# Nanobody substitutions against a plant 6-phosphogluconolactonase

The target is a probable 6-phosphogluconolactonase, or possibly one domain of it, from a flowering plant (Mesangiospermae).

Target sequence: MFVYVFFELRVPILPNQIYAINDTLPPEGAADDYEARLKQLVWDHVIKVVPTSGLPRFDLMLLGMGPDGHVASLFPGHPLLKETQKWVTHITDSPKPPPERITFTFPVINASAYVAMVVTGPDKAGAVHKALSGGENTGYTDRLPVEMVELEQGEFTWFTDKAAVSMLNEKDTSL

The binder is a nanobody, whose three variable loops, CDR1 to CDR3, sit on a conserved framework.

Starting nanobody sequence: QVQLQESGGGLVQAGGSLRLSCAASGNISDLLLMGWYRQAPGKEREFVAAILWNGVTFYADSVKGRFTISRDNAKNTVYLQMNSLKPEDTAVYYCASILGGYWGQGTQVTVSS

Backbone model:
């Protein structure tokens, strides 16, 4: 079974297999409901698991990235970057509107079989540059959330346009 | 706007082969992840295969080893090579722009026993 997750991209349409957020619930309740749905899908053998951890293992996760290097709703400097127990959690102080969101955690993201990081536009160029070239002259001092996407057993591929990688070409041969 | 046109469907005997084509047009970001879905009479539409712009592929367990998805990015065309066809493969096959949320009109595949 092909299972994928969307962030900051248009949600793909799959008949009878779309598992959307229950937006009638408060953020914590919505996160708990979504995690319970994922656990049921694992129980029904719809989603595979990593045998050693029991984490859900998506065949493909599609991620976008913000200009600040955030992925999903995992923002720079936020305590949720350190979450290790929950599969799905909530944030109520998102630096980007809306302030209340739910998100996959890094353990779940990093359990994926394949991550496609889809990043376009010139406003992303600074964060792309830091993530791919080690951060010289980027204005960023700490590790960005996108740099914390480190698959345990999987493939990670960037899909960018020319504008999003415009700062990388300035650095690739200068040292 | 994405436009998708399937072709290559038809009638084939069990054990036979068929190749579907999907001519696509639209924004490149919408064509990044392309796929094939199918719907048998009285059943829900189900995933068959998908392919990323860079050629990485994903398959439903029911078709692994028998079906091959491919793409020609110069022609914006996606293919489904279907081998060792079974009567349970009988369905309308739909091309999809998965990120764009667009579907083709569908092409009928009928596998006779």
């Amino acid at each position: 079974m092909f299972v994928y997750v969307f962030f900051e991209l248009r949600v793909p349409i799959l008949p009878n297999q779309i598992y959307a957020i229950n937006d009638t619930l408060p953020p914590e309740g919505a996160a708990d409901d979504y995690e319970a749905r994922l656990k049921q899908l694992v129980w029904d053998h719809v989603i595979k698991v990593v045998p050693t951890s029991g984490l859900p293992r998506f065949d493909l996760m599609l991620l976008g990235m913000g200009p600040d290097g955030h992925v999903a709703s995992l923002f720079p400097g936020h305590p949720l970057l350190k979450e290790t127990q929950k599969w799905v959690t909530h944030i109520t102080d998102s630096p980007k509107p809306p302030p209340e969101r739910i998100t996959f955690t890094f353990p779940v993201i990093n359990a994926s079989a394949y991550v496609a990081m889809v990043v376009t536009g010139p406003d992303k160029a600074g964060a792309v540059h830091k993530a791919l070239s080690g951060g010289e002259n980027t204005g960023y001092t700490d590790r960005l959330p996108v740099e914390m996407v480190e698959l345990e057993q999987g493939e990670f591929t960037w899909f960018t346009d020319k504008a999003a990688v415009s700062m990388l070409n300035e650095k690739d041969t200068s040292l | 706007q994405v436009q998708l046109q399937e072709s290559g469907g038809g009638l084939v005997q069990a054990g036979g082969s068929l190749r579907l084509s999907c001519a696509a047009s639209g924004n490149i970001s919408d064509l990044l992840l392309m796929g094939w879905y199918r719907q048998a009479p009285g059943k829900e539409r189900e995933f068959v295969a998908a392919i990323l712009w860079n050629g990485v592929t994903f398959y439903a367990d029911s078709v692994k080893g028998r079906f091959t998805i491919s793409r020609d990015n110069a022609k914006n065309t996606v293919y489904l090579q279907m081998n060792s066809l079974k009567p349970e493969d009988t369905a309308v096959y739909y091309c999809a722009s998965i990120l764009g949320g667009y579907w083709g009109q569908g092409t009928q595949v009928t596998v006779s026993s």

The site combines target strand residues L62, Y114, V118, T157 and F159 with loop residues that include F2, Y4, L9 to P12, L14, N16, K48, L60 and T120. Numbering runs sequentially along each chain and follows no antibody scheme.

All structures and binding outcomes here are computed, and none is measured. Each round makes substitutions in the parent sequence, meaning the leading design at that point. A variant replaces the parent only if it is predicted to bind more tightly; otherwise its substitutions are dropped.

## Round 1: F58L

The F58L variant is predicted to bind much more weakly than the starting design. In the parent, F58 of CDR2 lies against target F2, L60 and Y114. Leucine is still hydrophobic, but it lacks the broad, flat ring that probably lets one residue span this partly aromatic patch. The variant has no reliable modelled pose, so that explanation is an inference.

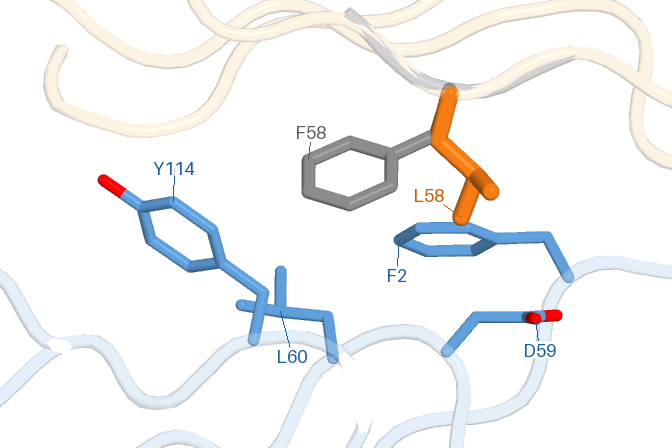
F58L is overlaid on the parent's pose near target F2, L60 and Y114, with the old side chain gray, the new one orange and target residues blue. In every panel, a dashed line is a polar contact in that particular model; some don't hold up in repeat predictions, and the text doesn't count them.

## Round 2: L32T and L99K

With L32T and L99K together, the nanobody is predicted to bind more weakly. The parent's L32, in CDR1, rests on target V118 and F159, while its L99, in CDR3, meets target L62. Threonine is shorter and more polar, and lysine brings a charge to a nonpolar contact. Either could be costly, but the variant's placement is uncertain and the effects cannot be separated.

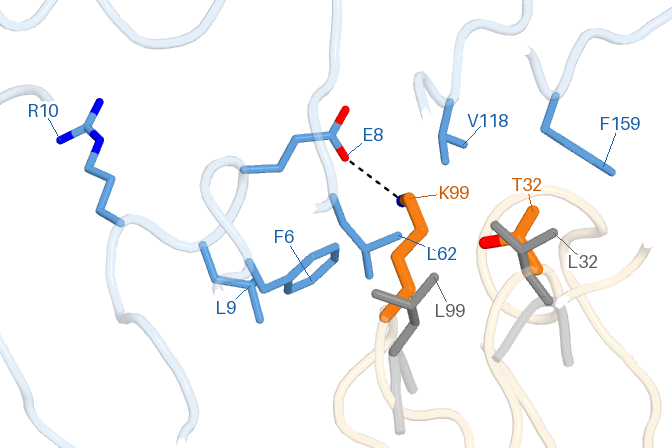
L32T and L99K are shown with target residues including L9, L62, V118 and F159.

## Round 3: L99Y

L99Y alone is predicted to make binding much weaker. It replaces the CDR3 leucine that touches target L62 with a larger, stiffer aromatic side chain. The ring may be hard to accommodate as this parent sits on the target, although no trustworthy pose emerges to show it.

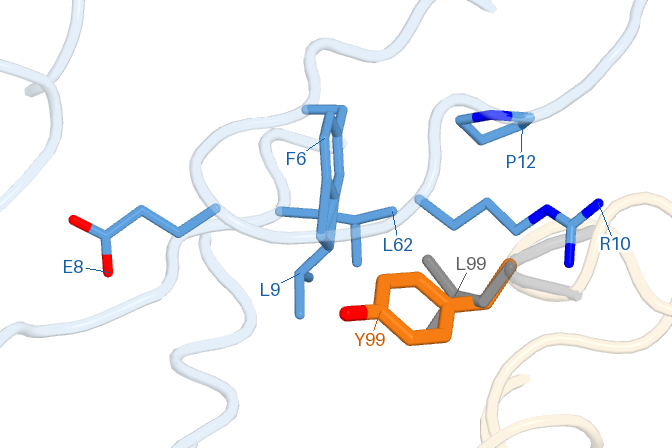
L99Y is laid onto the parent's pose near target F6, L9, P12 and L62.

## Round 4: L52Y and F58Y

Combining L52Y with F58Y gives a design predicted to bind far more weakly. Both positions are in CDR2, where L52 contacts target Y114 and F159, and F58 covers target F2, L60 and Y114. Each tyrosine adds a hydroxyl, which is costly to bury without a hydrogen-bond partner, and position 52 also gains bulk. The pose is unresolved, and neither substitution can be singled out.

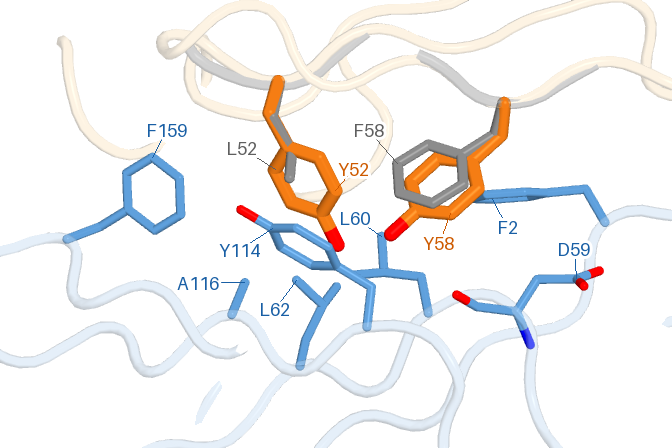
L52Y and F58Y are overlaid on the parent's pose among target F2, L60, Y114 and F159.

## Round 5: L52F

The L52F design is predicted to bind more weakly. The new ring keeps the leucine's contacts with target Y114 and F159 and also reaches target L60, L62 and A116. Its neighbours lose out, however: binder L33 leaves target L60, binder A50 leaves target F2, and binder N54 loses its hydrogen bond to target Y114. The extra bulk seems to disturb the surrounding fit, so more contact at one residue need not mean a better interface.

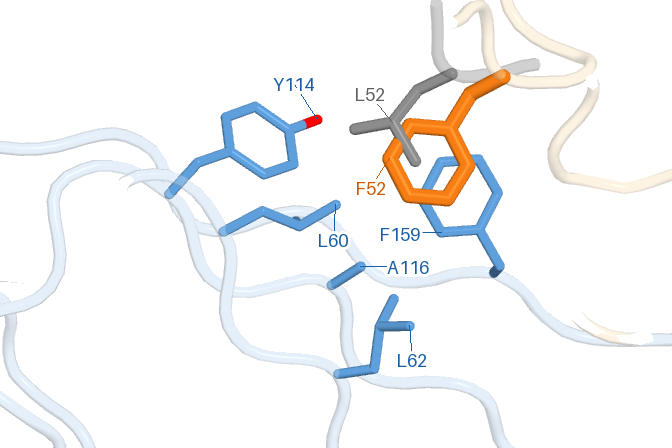
L52F is shown with target L60, L62, Y114, A116 and F159.

## Round 6: L33V and L52Y

L33V paired with L52Y is predicted to bind much more weakly. In the parent, L33 of CDR1 touches target L60, and L52 lies against target Y114 and F159. Valine may fall short of L60, while tyrosine may crowd position 52 as phenylalanine appears to. Without a dependable pose or separate tests, both remain possibilities.

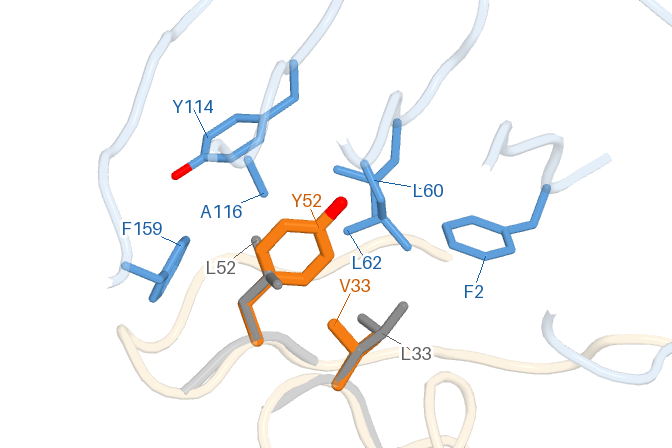
L33V and L52Y are placed on the parent's pose near target L60, L62, Y114 and F159.

## Round 7: A50E and F58Y

A design carrying A50E and F58Y is predicted to bind far more weakly. Binder A50, in CDR2, and F58 both contact the ring of target F2. The substitutions bring a carboxylate and a hydroxyl to that nonpolar surface, where shedding their water would probably go unrewarded. The model settles on no clear pose, and the share of each substitution is unknown.

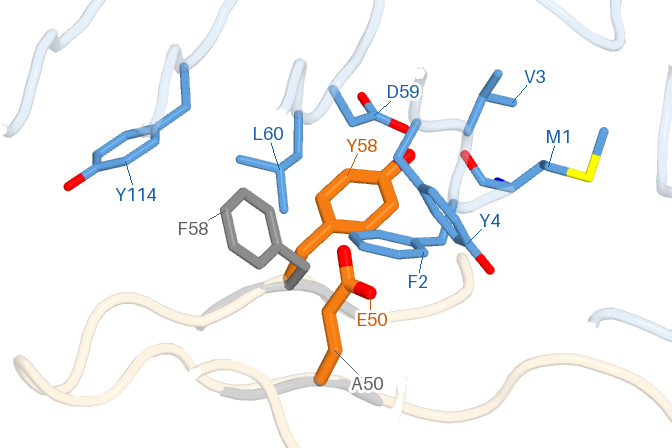
A50E and F58Y are superimposed on the parent's pose beside target F2, Y4, L60 and Y114.

## Round 8: L32A

After L32A, the nanobody is predicted to bind much more weakly. Alanine removes the branched end of the leucine that meets target V118 and F159. Although the variant cannot be placed with confidence, this single substitution suggests that filling the space against those strand residues matters a great deal.

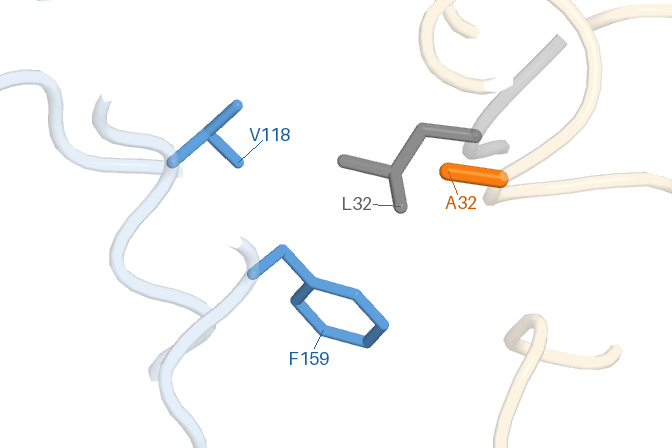
L32A is shown next to target V118 and F159.

## Round 9: N54M and F58Q

The pair N54M and F58Q is predicted to bind far more weakly. The parent's N54, in CDR2, hydrogen-bonds to target Y114 and leans on target F159, and methionine is a poor stand-in for its polar amide. Glutamine, meanwhile, removes the ring that covers target F2, L60 and Y114. Either loss might suffice, and no convincing pose is available to inspect.

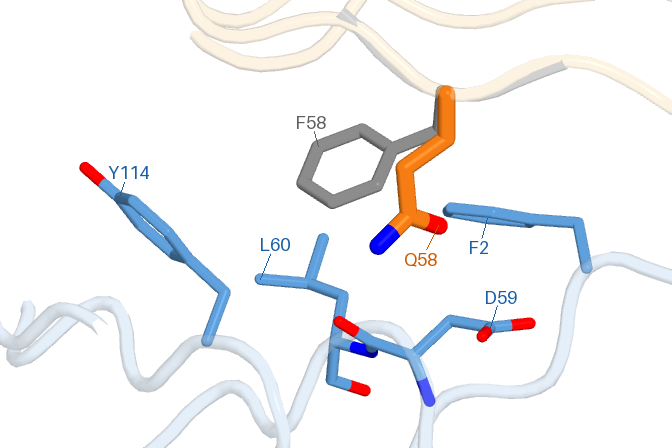
F58Q is overlaid on the parent's pose near target F2, D59, L60 and Y114.

## Round 10: L52E

With L52E, the binder is predicted to hold on much more weakly. Glutamate puts a negative charge where leucine meets the rings of target Y114 and F159, and the binding geometry becomes uncertain. Taken with L52F, this suggests that position 52 is sensitive to both polarity and shape.

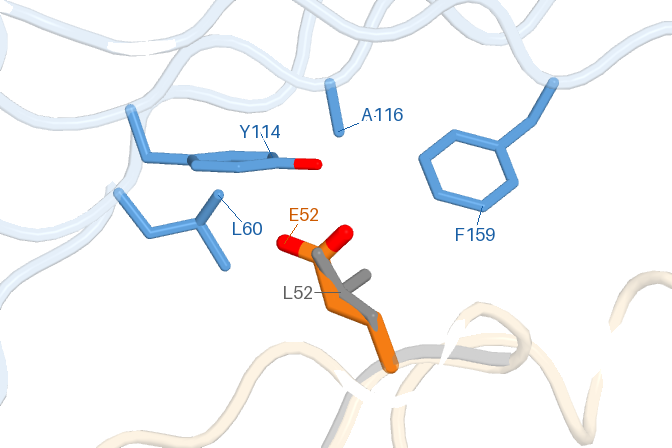
L52E is laid onto the parent's pose near target L60, Y114, A116 and F159.

## Round 11: A50M

A50M is predicted to bind more tightly and becomes the parent sequence. Alanine reaches only target F2, whereas methionine touches both F2 and Y4. A long, flexible, nonpolar side chain suits aromatic surfaces and plausibly fills room that alanine leaves empty. The nanobody also shifts on the target, and I98 in CDR3 loses its contact with target Y4, so the gain may not be purely local.

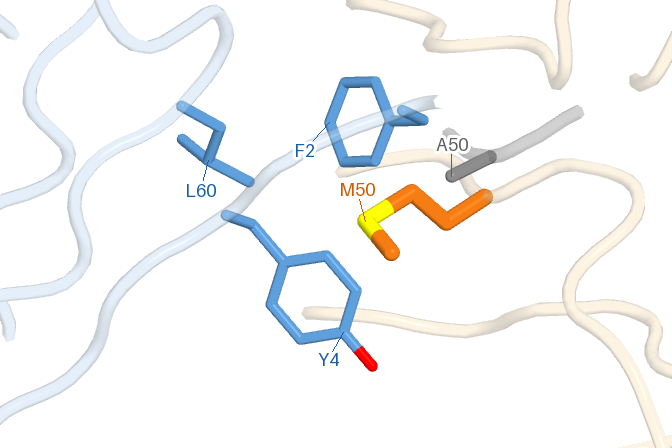
A50M is shown with target F2, Y4 and L60.

## Round 12: L33E

Adding L33E to the new parent gives a variant predicted to bind much more weakly. In the shifted pose, binder L33 rests against target L62. A leucine offers nothing to compensate a carboxylate, so burying the charge is a likely problem, though the variant's own pose is unreliable.

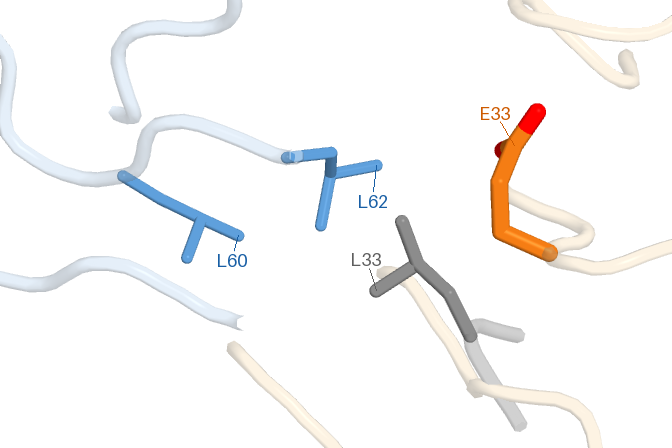
L33E is shown beside target L60 and L62.

## Round 13: L32Q

The L32Q variant is predicted to bind far more weakly. Binder L32 still contacts target V118 and F159 in this parent. Glutamine has similar bulk but ends in a polar amide, and it yields no well-defined pose. Together with L32A, this implies that the position needs nonpolar character as well as size.

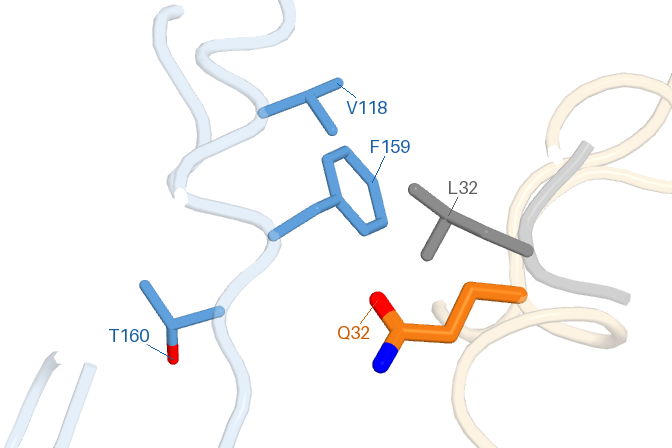
L32Q is shown near target V118, F159 and T160.

## Round 14: L32M and L33S

Together, L32M and L33S are predicted to make the nanobody bind much more weakly. Methionine preserves the contacts with target V118 and F159, but the small, polar serine only grazes target L62. The pose moves, and framework residue E44 loses its hydrogen bond to target N16. Thinner packing at position 33 is a plausible cause, but methionine is not tested alone and could contribute.

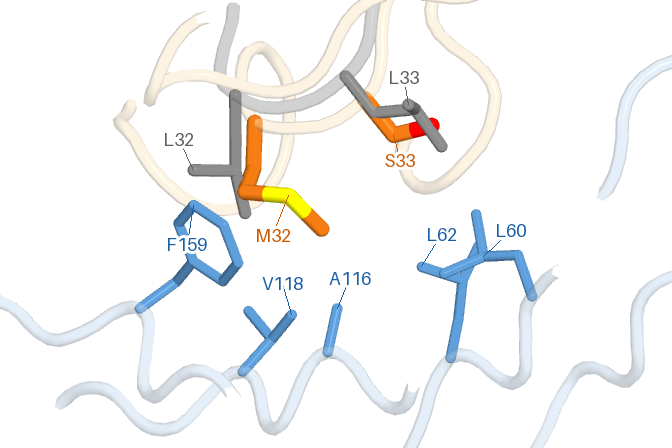
L32M and L33S are shown with target L60, L62, V118 and F159.

## Round 15: N54D and G101H

With N54D and G101H, the design is predicted to bind far more weakly. Aspartate stays against target F159 but loses the hydrogen bond to target Y114. In CDR3, where glycine only brushes target P12, histidine contacts target R10 and V11 and hydrogen-bonds to their backbone. The lost bond, a charge beside F159 or the loss of glycine's flexibility may outweigh these additions, and the pair cannot tell us which.

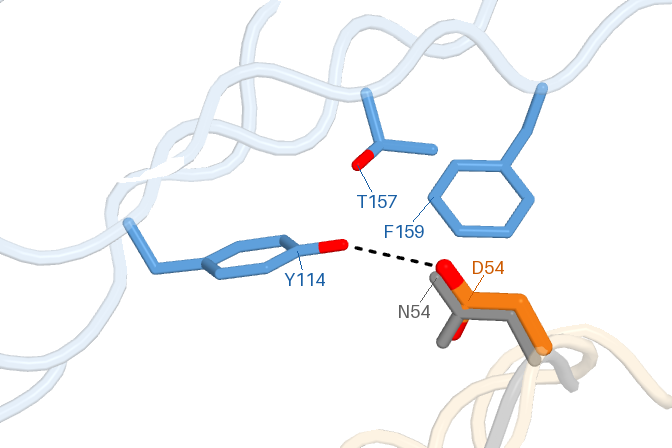
N54D is shown with target Y114, T157 and F159.

## Round 16: S29F and L99Y

S29F with L99Y is predicted to bind more tightly, and both pass into the parent sequence. Binder S29, in CDR1, has no stable target contact, whereas phenylalanine spreads over target V118, T120, F159, T160 and D161. Tyrosine keeps the contact with target L9 that binder L99 makes in this parent. The pose shifts, and binder E44 loses its hydrogen bond to target N16.

The newly covered surface may help, but neither substitution is isolated here. L99Y fares badly in round 3, without M50 or F29, so its effect probably depends on the surrounding sequence and pose.

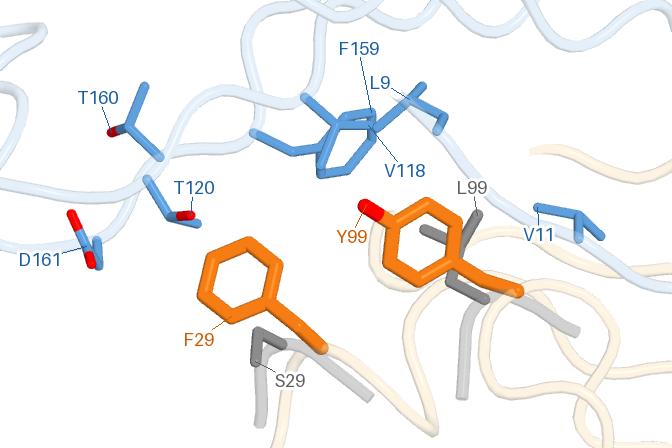
S29F and L99Y are shown with target residues including L9, V11, V118, T120 and F159.

## Round 17: Y102A

The Y102A variant is predicted to bind about as tightly as its parent, so Y102 stays. Neither side chain makes a lasting target contact from this CDR3 position, which fits the neutral result. Binder E44 regains its hydrogen bond to target N16 with no evident benefit, suggesting that this bond counts for little.

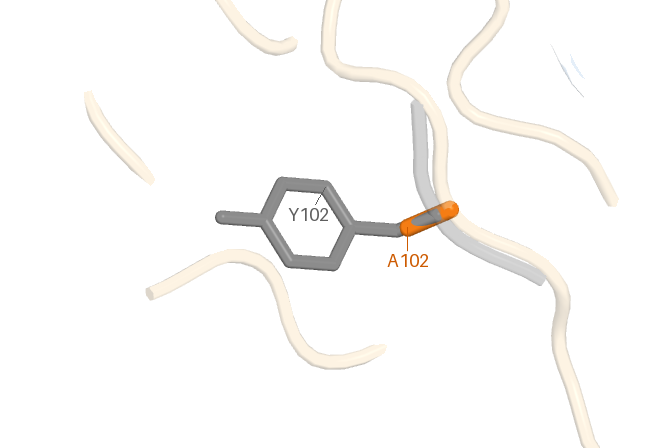
Y102A is shown with no target residue close enough to draw.

## Round 18: F29L and W53L

The design with F29L and W53L is predicted to bind more tightly, and both are kept. Leucine at position 29 retains only target T120 from the phenylalanine's broad footprint. At position 53, in CDR2, tryptophan and leucine alike just skim target F159. Elsewhere, binder M50 picks up contact with target F2. Smaller side chains may let the loops settle more comfortably, but the contacts do not clearly explain the gain or assign it to either substitution.

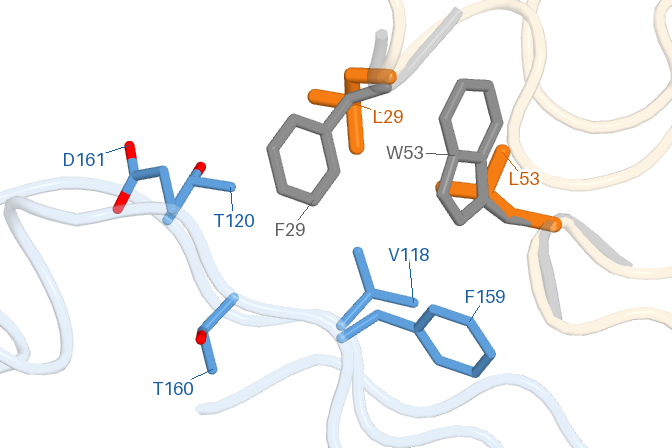
F29L and W53L are shown near target V118, T120, F159, T160 and D161.

## The resulting design

The best design overall comes from round 18 and differs from the start by S29L, A50M, W53L and L99Y. It is predicted to bind much more tightly than the starting nanobody, with a confidently modelled interface.

Final sequence: QVQLQESGGGLVQAGGSLRLSCAASGNILDLLLMGWYRQAPGKEREFVAMILLNGVTFYADSVKGRFTISRDNAKNTVYLQMNSLKPEDTAVYYCASIYGGYWGQGTQVTVSS

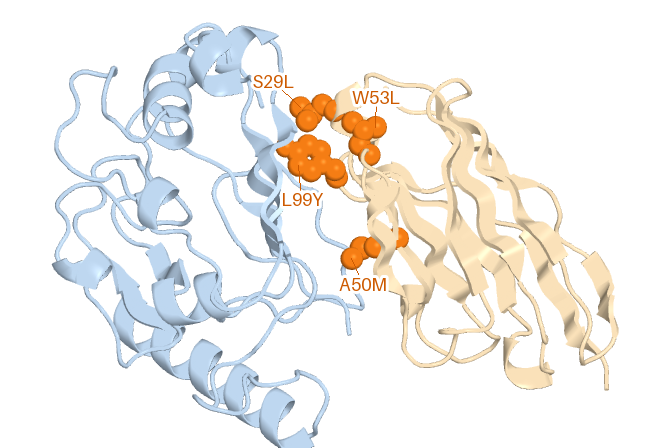
The final complex shows the target in pale blue and the binder in pale orange, with side chains that differ from the start as orange spheres.

## What this target wants from a binder

The predictions favor well-fitted hydrophobic side chains across the centre of the site. Binder position 32 does best with leucine against target V118 and F159, and position 33 with leucine near target L60 and L62. Position 52 favors leucine against target Y114 and F159, while position 58 favors phenylalanine over target L60 and Y114. At position 50, methionine improves on alanine and ends up touching target F2 and L60. Asparagine at position 54 supplies a hydrogen bond to target Y114 that looks worth keeping, although it is only ever changed alongside another residue.

Around this core, the favored design places L29 against target T120, leucine at position 53, and Y99 against target L9, V11 and V118. These choices arrive in pairs, so their individual value is uncertain. Its framework also takes part, with F47 on target F2, and Y37 and W103 on target L14.

The predictions argue against charged or polar groups at the nonpolar contacts, against shrinking positions 32 or 58, and against an aromatic ring at position 52. They favor side chains that fit with their neighbours, since added contact at one position can come at the expense of the rest.